Substitutions in a minibinder against a Fibrobacter RanBP2-type domain-containing protein

The surface this binder covers has two parts: a cysteine-rich stretch near the target's N-terminus, with exposed phenylalanine and methionine side chains, and a strand near its C-terminus, among charged and polar residues. The target is a RanBP2-type domain-containing protein from an unclassified Fibrobacter, possibly just one domain of it. The 70-residue binder meets it mainly through helices 2 and 3, the loop between them and its tail.

Target sequence: MGWHCPKCNFMVEDGAFQCMACGYHQETRLILTSGVGNKWRTLISAEITRRTYKRLYPDTEHQYIPRNEGEHPFSVIKDAENNWFLQVNGKSPVAVTLNGNLCDPAREYLLNNGDSISIASRSDSSRQVAPLTVSFILKDAV

Starting binder: HMSFDDLVEWMRRNAPAAAASEEAFREFARRFREAVQRIGLTREERELLRELREEIREEFRRRHPEYAHQ

Co-folded model of the target and the binder:
Amino acid sequence: MGWHCPKCNFMVEDGAFQCMACGYHQETRLILTSGVGNKWRTLISAEITRRTYKRLYPDTEHQYIPRNEGEHPFSVIKDAENNWFLQVNGKSPVAVTLNGNLCDPAREYLLNNGDSISIASRSDSSRQVAPLTVSFILKDAV
Amino acid sequence: HMSFDDLVEWMRRNAPAAAASEEAFREFARRFREAVQRIGLTREERELLRELREEIREEFRRRHPEYAHQ
């Protein structure tokens, strides 16, 4: 079952956070979950940095991710319609994959529940590490 | 392998049928989200797509006045 849009009463499907009929949008928190079960979350657009990876994978050395500002691997971007996008940082020394596919820094990729984001080598994108799983909760849910 | 232009063509081709009913419109929205994820969008493409989605919403609301507000 879905939810009735409070603005226009259109029945929105389960798993969708935006009413297609009128554009009303529910605000969500984006959650990144590591392969070891640690979580990081945000209500607003954020850079995903070496510190973020240290929280998500505390027993791994992340020397491949520089501490320098402006060299983080990617950002998560919330747009005016409360959709979340992956934005790869072209100045970062590492590459990023979304569901196994190399992401172009000139493009932004819509994030869906269950998506996997990994760090890759720029020289060998088939070698991927530190996977993060994307999920969402409503802003007010906790 | 779908490009941005392919996505726009798909939206235009499928929007009339999508506007026929609530169920059709929800299915269109679902397929739209799946397609967008795979192609990645430049900022300019994302803005153009937003404009097209609003046109499609307006057509749906025109055919289904019960969802038109204000």

All structures and effects here come from computational prediction, not measurement. Each step is built on, and compared with, the best design so far, called the reference. Substitutions are always in the binder.

Step 1 is p.Arg26Lys in helix 2. The arginine lies against target Phe10, Met11 and Glu13 and hydrogen-bonds to the Met11 backbone. The substitution is predicted to leave binding as is, so it is not kept. Lysine still reaches Phe10 and Glu13 but loses Met11, suggesting that the backbone bond is dispensable.

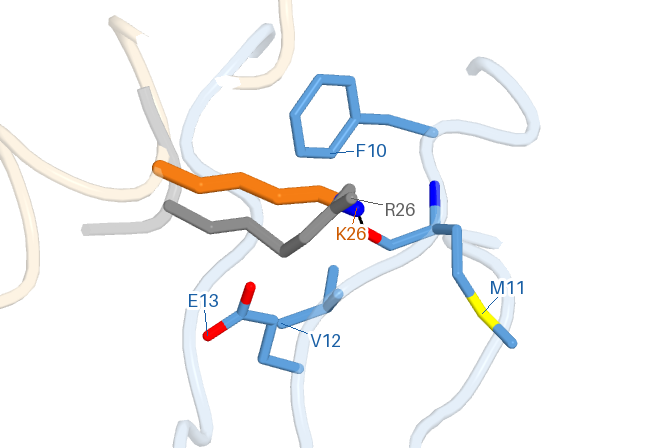
p.Arg26Lys beside target Phe10, Met11 and Glu13, with the old side chain gray, the new one orange and target residues blue. Each close-up shows one of several predicted models, with close polar atoms joined by dashes; the discussion ignores those that don't recur across predictions.

Step 2, p.Arg30Tyr, replaces a helix 2 residue that only grazes target Glu13. The binder is predicted to perform like the reference, which stays. Tyrosine is just as peripheral, so its ring probably has little to bury, and binder Arg26 slips off target Phe10 without apparent cost.

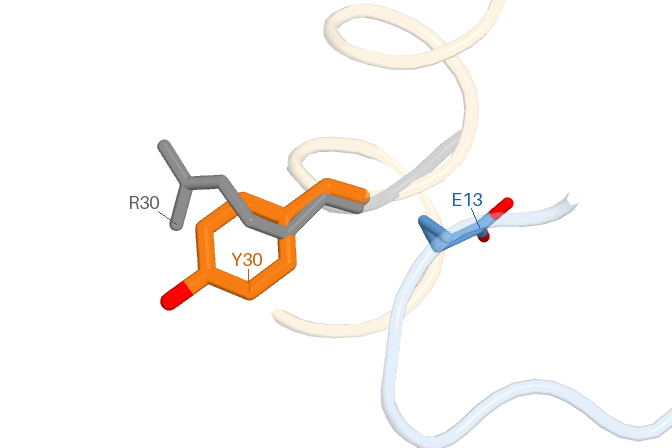
p.Arg30Tyr with target Glu13.

Step 3 is p.Gln37Tyr/p.Ile39Val, late in helix 2. Gln37 hydrogen-bonds to target Asn112 and Asp115, while Ile39 brushes target Tyr109. In the computational screen, binding comes out unchanged, and the pair is dropped. Tyrosine keeps a bond to Asn112 and rests against it and target Leu110, but loses Asp115; valine remains marginal. Added packing may offset the lost bond, though the two substitutions cannot be separated.

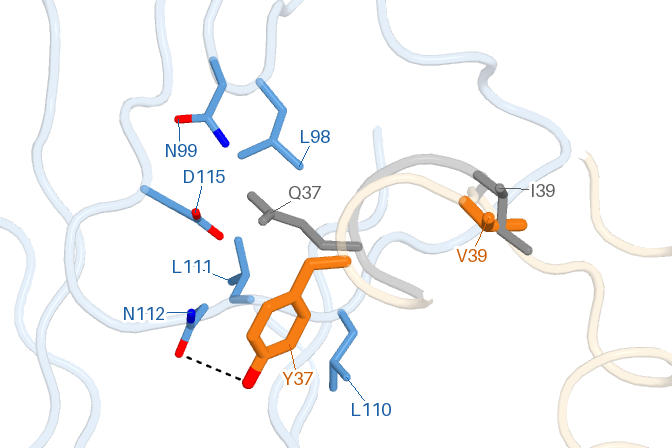
p.Gln37Tyr/p.Ile39Val near target Leu110, Asn112 and Asp115.

Step 4 is p.Gly40Met in the connecting loop, where the glycine backbone hydrogen-bonds to target Arg107. Predicted binding stays about the same, and glycine remains. Methionine settles against target Leu98, Asn101, Cys103 and Tyr109, and the pose shifts: binder Leu41 changes its backbone partner from target Glu108 to Leu110. It seems to trade one arrangement for another of similar quality.

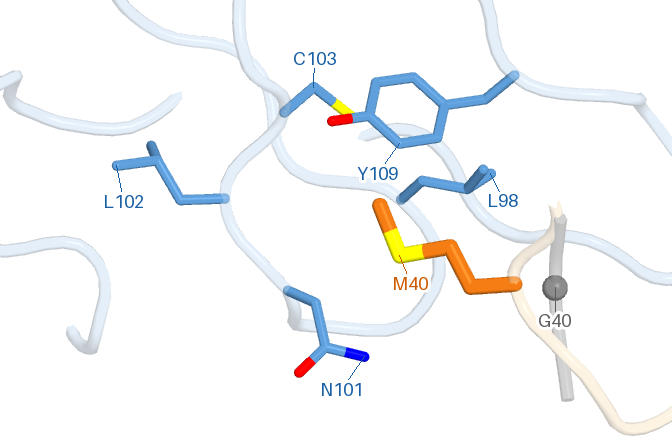
p.Gly40Met near target Leu98, Asn101, Cys103 and Tyr109, with the old binder laid onto the new pose.

Step 5, p.Gln37Asn, alters the glutamine bonded to target Asn112 and Asp115, this time alone. The binder is predicted to outperform the reference by a wide margin and replaces it. Asparagine keeps Asp115 and hydrogen-bonds to the target Leu110 backbone in place of Asn112. Being one methylene shorter, it plausibly holds its amide against the target with less flexibility to lose.

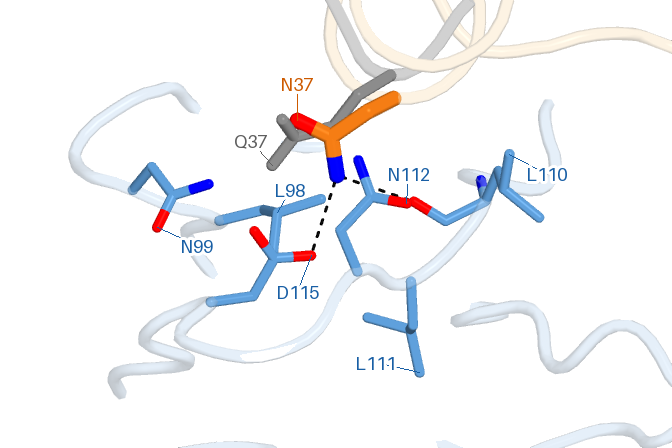
p.Gln37Asn among target Leu110, Asn112 and Asp115.

Step 6 is p.Arg46Lys/p.Phe60Met in helix 3. Arg46 forms salt bridges with target Asp79 and Glu108 and leans on Phe85; Phe60 covers target Phe10 and Ala21. The screen predicts no real change in binding, so neither is retained. Lysine keeps Glu108 and Phe85 but not Asp79, and methionine covers what the ring did. Preserving charge at one site and hydrophobicity at the other may be enough.

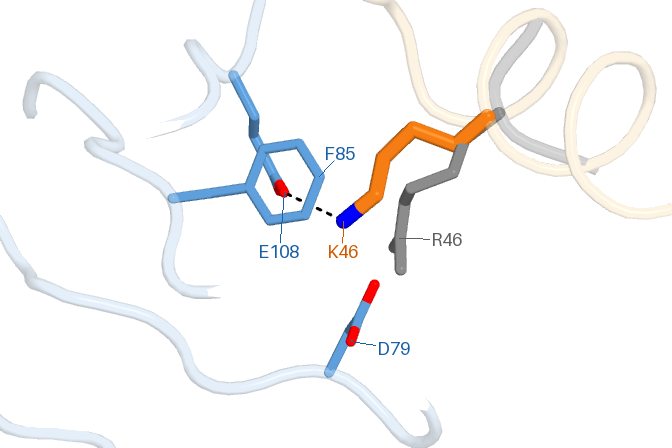
p.Arg46Lys with target Asp79, Phe85 and Glu108.

Step 7 is p.Phe25Leu/p.Glu58Arg. Phe25 in helix 2 sits against target Phe10 and Met20, whereas Glu58 in helix 3 has no lasting target contact. The pair is predicted to strengthen binding and enters the reference. Leucine adds target Ala21, while binder Arg53 and Ile56 close onto target Met20 and binder Arg57 reaches target Gly23. A smaller side chain may let the helices seat more snugly. Arg58 makes no steady contact either, but its charge could matter, so neither substitution gets sole credit.

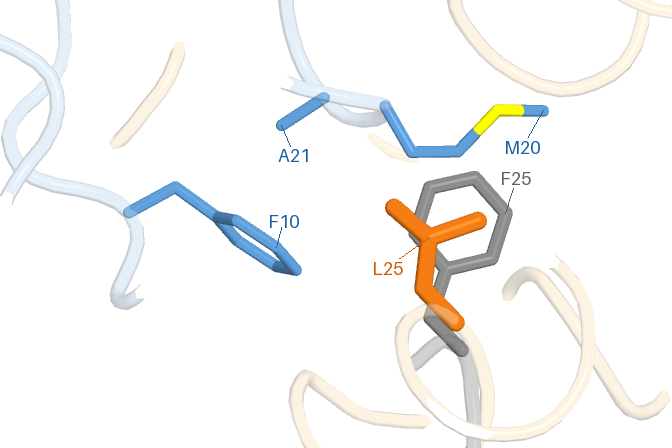
p.Phe25Leu beside target Phe10, Met20 and Ala21.

Step 8, p.Glu66Gln, removes a charge from a tail residue that just skims target Cys8. Predicted performance matches the reference, which is unchanged. Glutamine is equally remote, so this charge probably matters little.

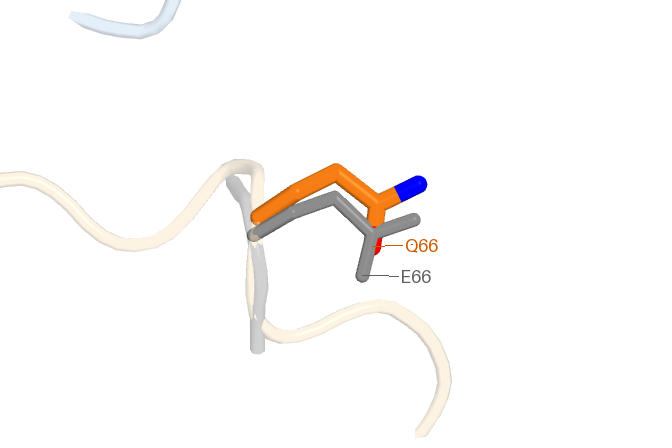
p.Glu66Gln, with no target residue close enough to be drawn.

Step 9 is p.Arg57Glu in helix 3. The arginine runs along target Met20, Ala21, Cys22 and Gly23 and hydrogen-bonds to the Met20 backbone. In the screen, predicted binding weakens, so arginine stays. Glutamate retains only side-on contact with Met20, and binder Ile56 loses its hold on that residue. A carboxylate cannot donate a hydrogen bond to a backbone carbonyl, and the shorter chain covers less of the loop, which likely explains the drop.

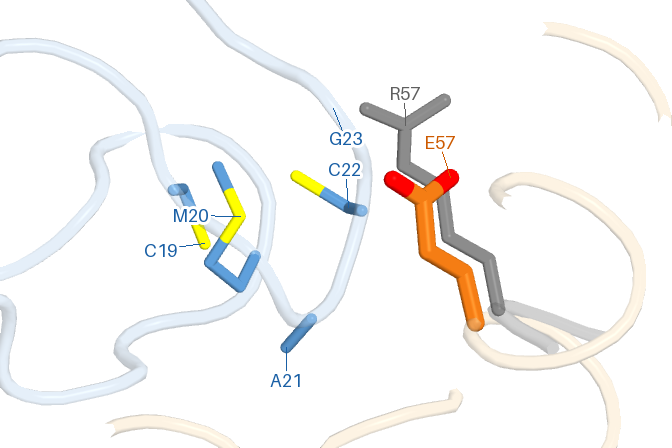
p.Arg57Glu along target Met20, Ala21, Cys22 and Gly23.

Step 10, p.Arg38Ala, trims a helix 2 residue in light contact with target Asn101 and Tyr109. It is predicted to weaken binding and is discarded. Alanine still brushes Tyr109 but no longer reaches Asn101. So faint a contact hardly explains the result; longer-range electrostatics may contribute.

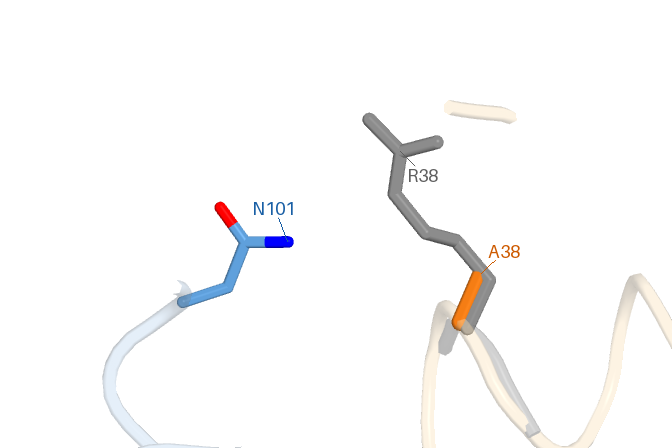
p.Arg38Ala near target Asn101.

Step 11 is p.Asn37Gln, at the asparagine bonded to the target Leu110 backbone and Asp115. The binder is predicted to fall far below the reference, so asparagine stays. Glutamine keeps those partners and even adds packing with Leu110, so the contacts alone do not account for the loss. Read with step 5, this suggests that side-chain length and bond geometry matter more than simply reaching the partners.

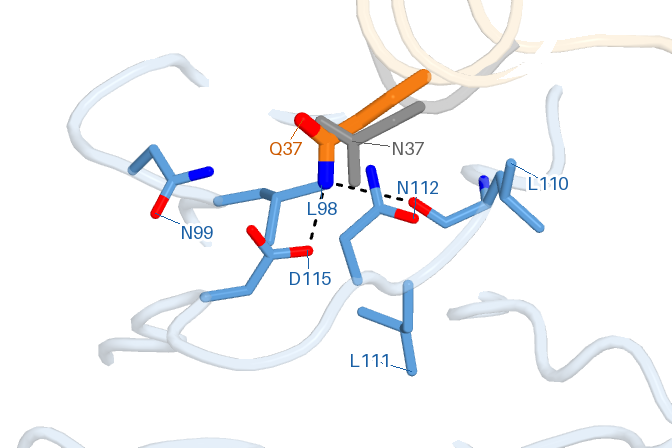
p.Asn37Gln among target Leu110, Asn112 and Asp115.

Step 12, p.Asn37His, puts a ring at that same link to target Leu110 and Asp115. The screen predicts weaker binding, and it is set aside. Histidine hydrogen-bonds to target Asn112 and Asp115 and lies against Leu110, but misses its backbone, while binder Val36 loses contact with Leu110. Again, a larger residue appears to fit less well than asparagine.

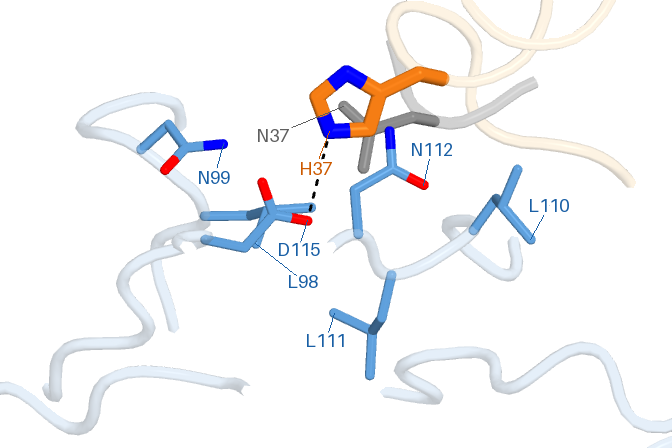
p.Asn37His with target Leu110, Asn112 and Asp115.

Step 13 is p.Tyr67Trp in the tail, where tyrosine rests on target Cys8 and Phe10. Binding is predicted to weaken, so tyrosine is retained. Tryptophan keeps those neighbors and adds target Asn9. The contacts offer no clear reason, though the bulkier ring may sit awkwardly.

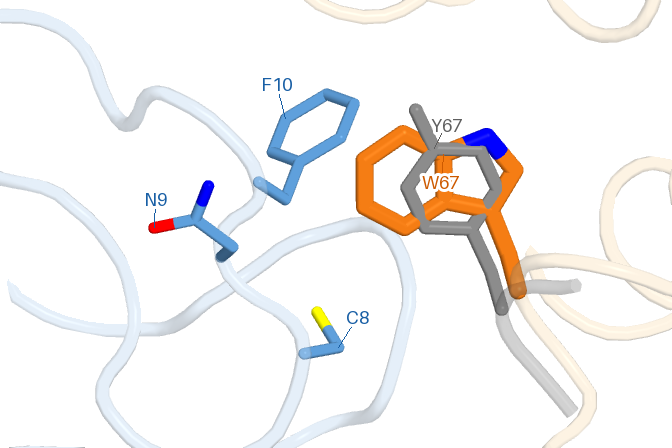
p.Tyr67Trp against target Cys8, Asn9 and Phe10.

Step 14 is p.Thr42Val/p.Glu45Ala. Thr42 in the loop lightly meets target Ala106 and Arg107, and Glu45 in helix 3 forms a salt bridge with Arg107. The binder is predicted to underperform the reference, and the pair is dropped. Valine stays peripheral and alanine has no steady contact. The lost salt bridge is a plausible cause, but so is losing a threonine hydroxyl that could cap the start of helix 3.

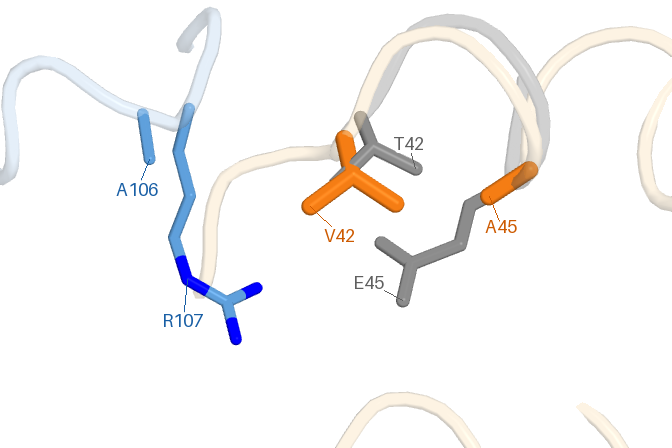
p.Thr42Val/p.Glu45Ala near target Ala106 and Arg107.

Step 15, p.Leu41Thr, changes the loop residue whose backbone pairs with that of target Glu108. The screen predicts stronger binding, making this the new reference. The pairing persists, while binder Arg46 gains packing with Glu108 and binder Arg33 with target Ala16. Threonine is β-branched and favors an extended backbone, so it may steady the loop against the target strand.

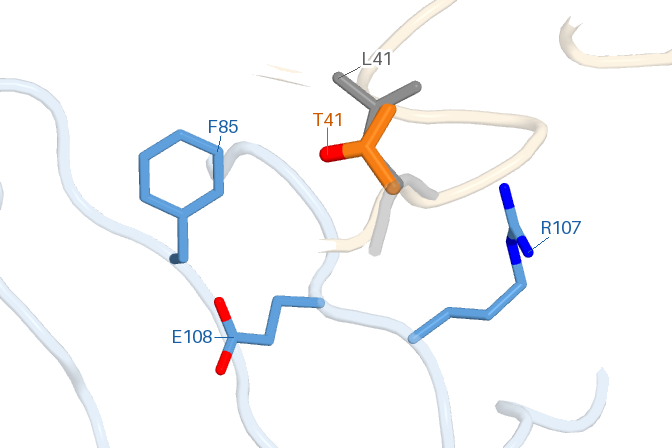
p.Leu41Thr near target Phe85, Arg107 and Glu108.

Step 16 is p.Arg53Lys in helix 3. The arginine hydrogen-bonds to target Gln18, lies against Met20 and forms a salt bridge with Glu81. Predicted binding is essentially unchanged, and arginine stays. Lysine keeps only the Met20 packing, suggesting that those polar links add little.

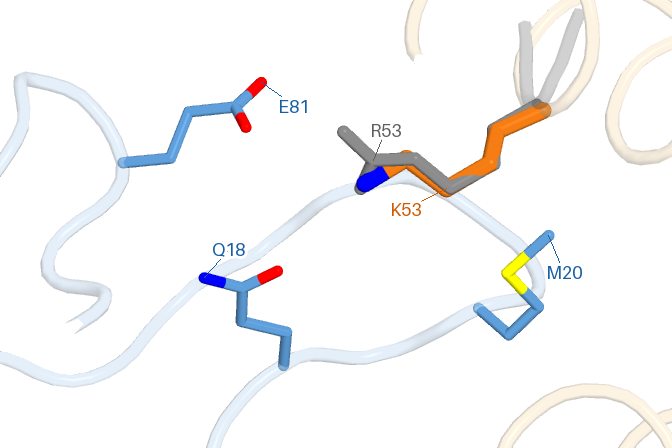
p.Arg53Lys with target Gln18, Met20 and Glu81.

The best design overall carries p.Phe25Leu/p.Gln37Asn/p.Leu41Thr/p.Glu58Arg. It is predicted to bind far better than the starting binder, with a confidently modelled interface.

Final binder: HMSFDDLVEWMRRNAPAAAASEEALREFARRFREAVNRIGTTREERELLRELREEIRREFRRRHPEYAHQ

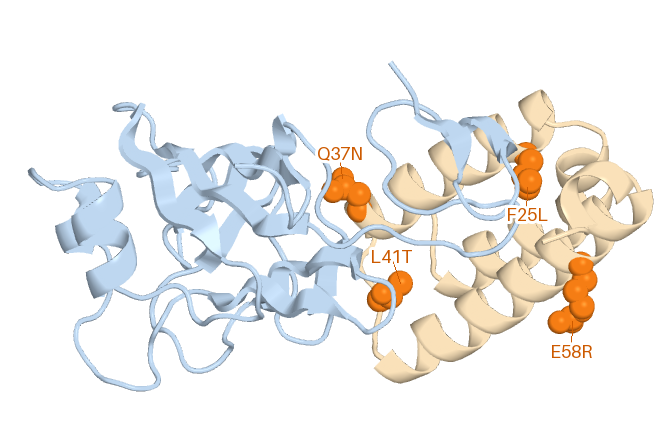
The whole final complex, with the target pale blue, the binder pale orange and side chains that differ from the start as orange spheres.

Against this target, the predictions favor hydrophobic cover over its Phe10, Met20 and Ala21, supplied by binder Leu25, Phe28, Ala29, Ile56, Phe60 and Tyr67. Binder position 57 does better with arginine, a long hydrogen-bond donor to the target backbone, than with glutamate. At the other patch, the clearest preference is a short amide, binder Asn37, bridging the target Leu110 backbone and Asp115. Next to it, the models favor binder Thr41 pairing backbones with target Glu108, and retain binder Glu45 opposite target Arg107 and a positive residue at binder position 46 opposite Glu108.

Binder positions 26, 30, 53 and 66 tolerate the substitutions tried. The predictions argue against glutamine or histidine at 37, alanine at 38, an acid at 57, tryptophan at 67, and removing the Thr42 hydroxyl and Glu45 charge together. Throughout, they favor side chains that fit over those that merely touch more of the target.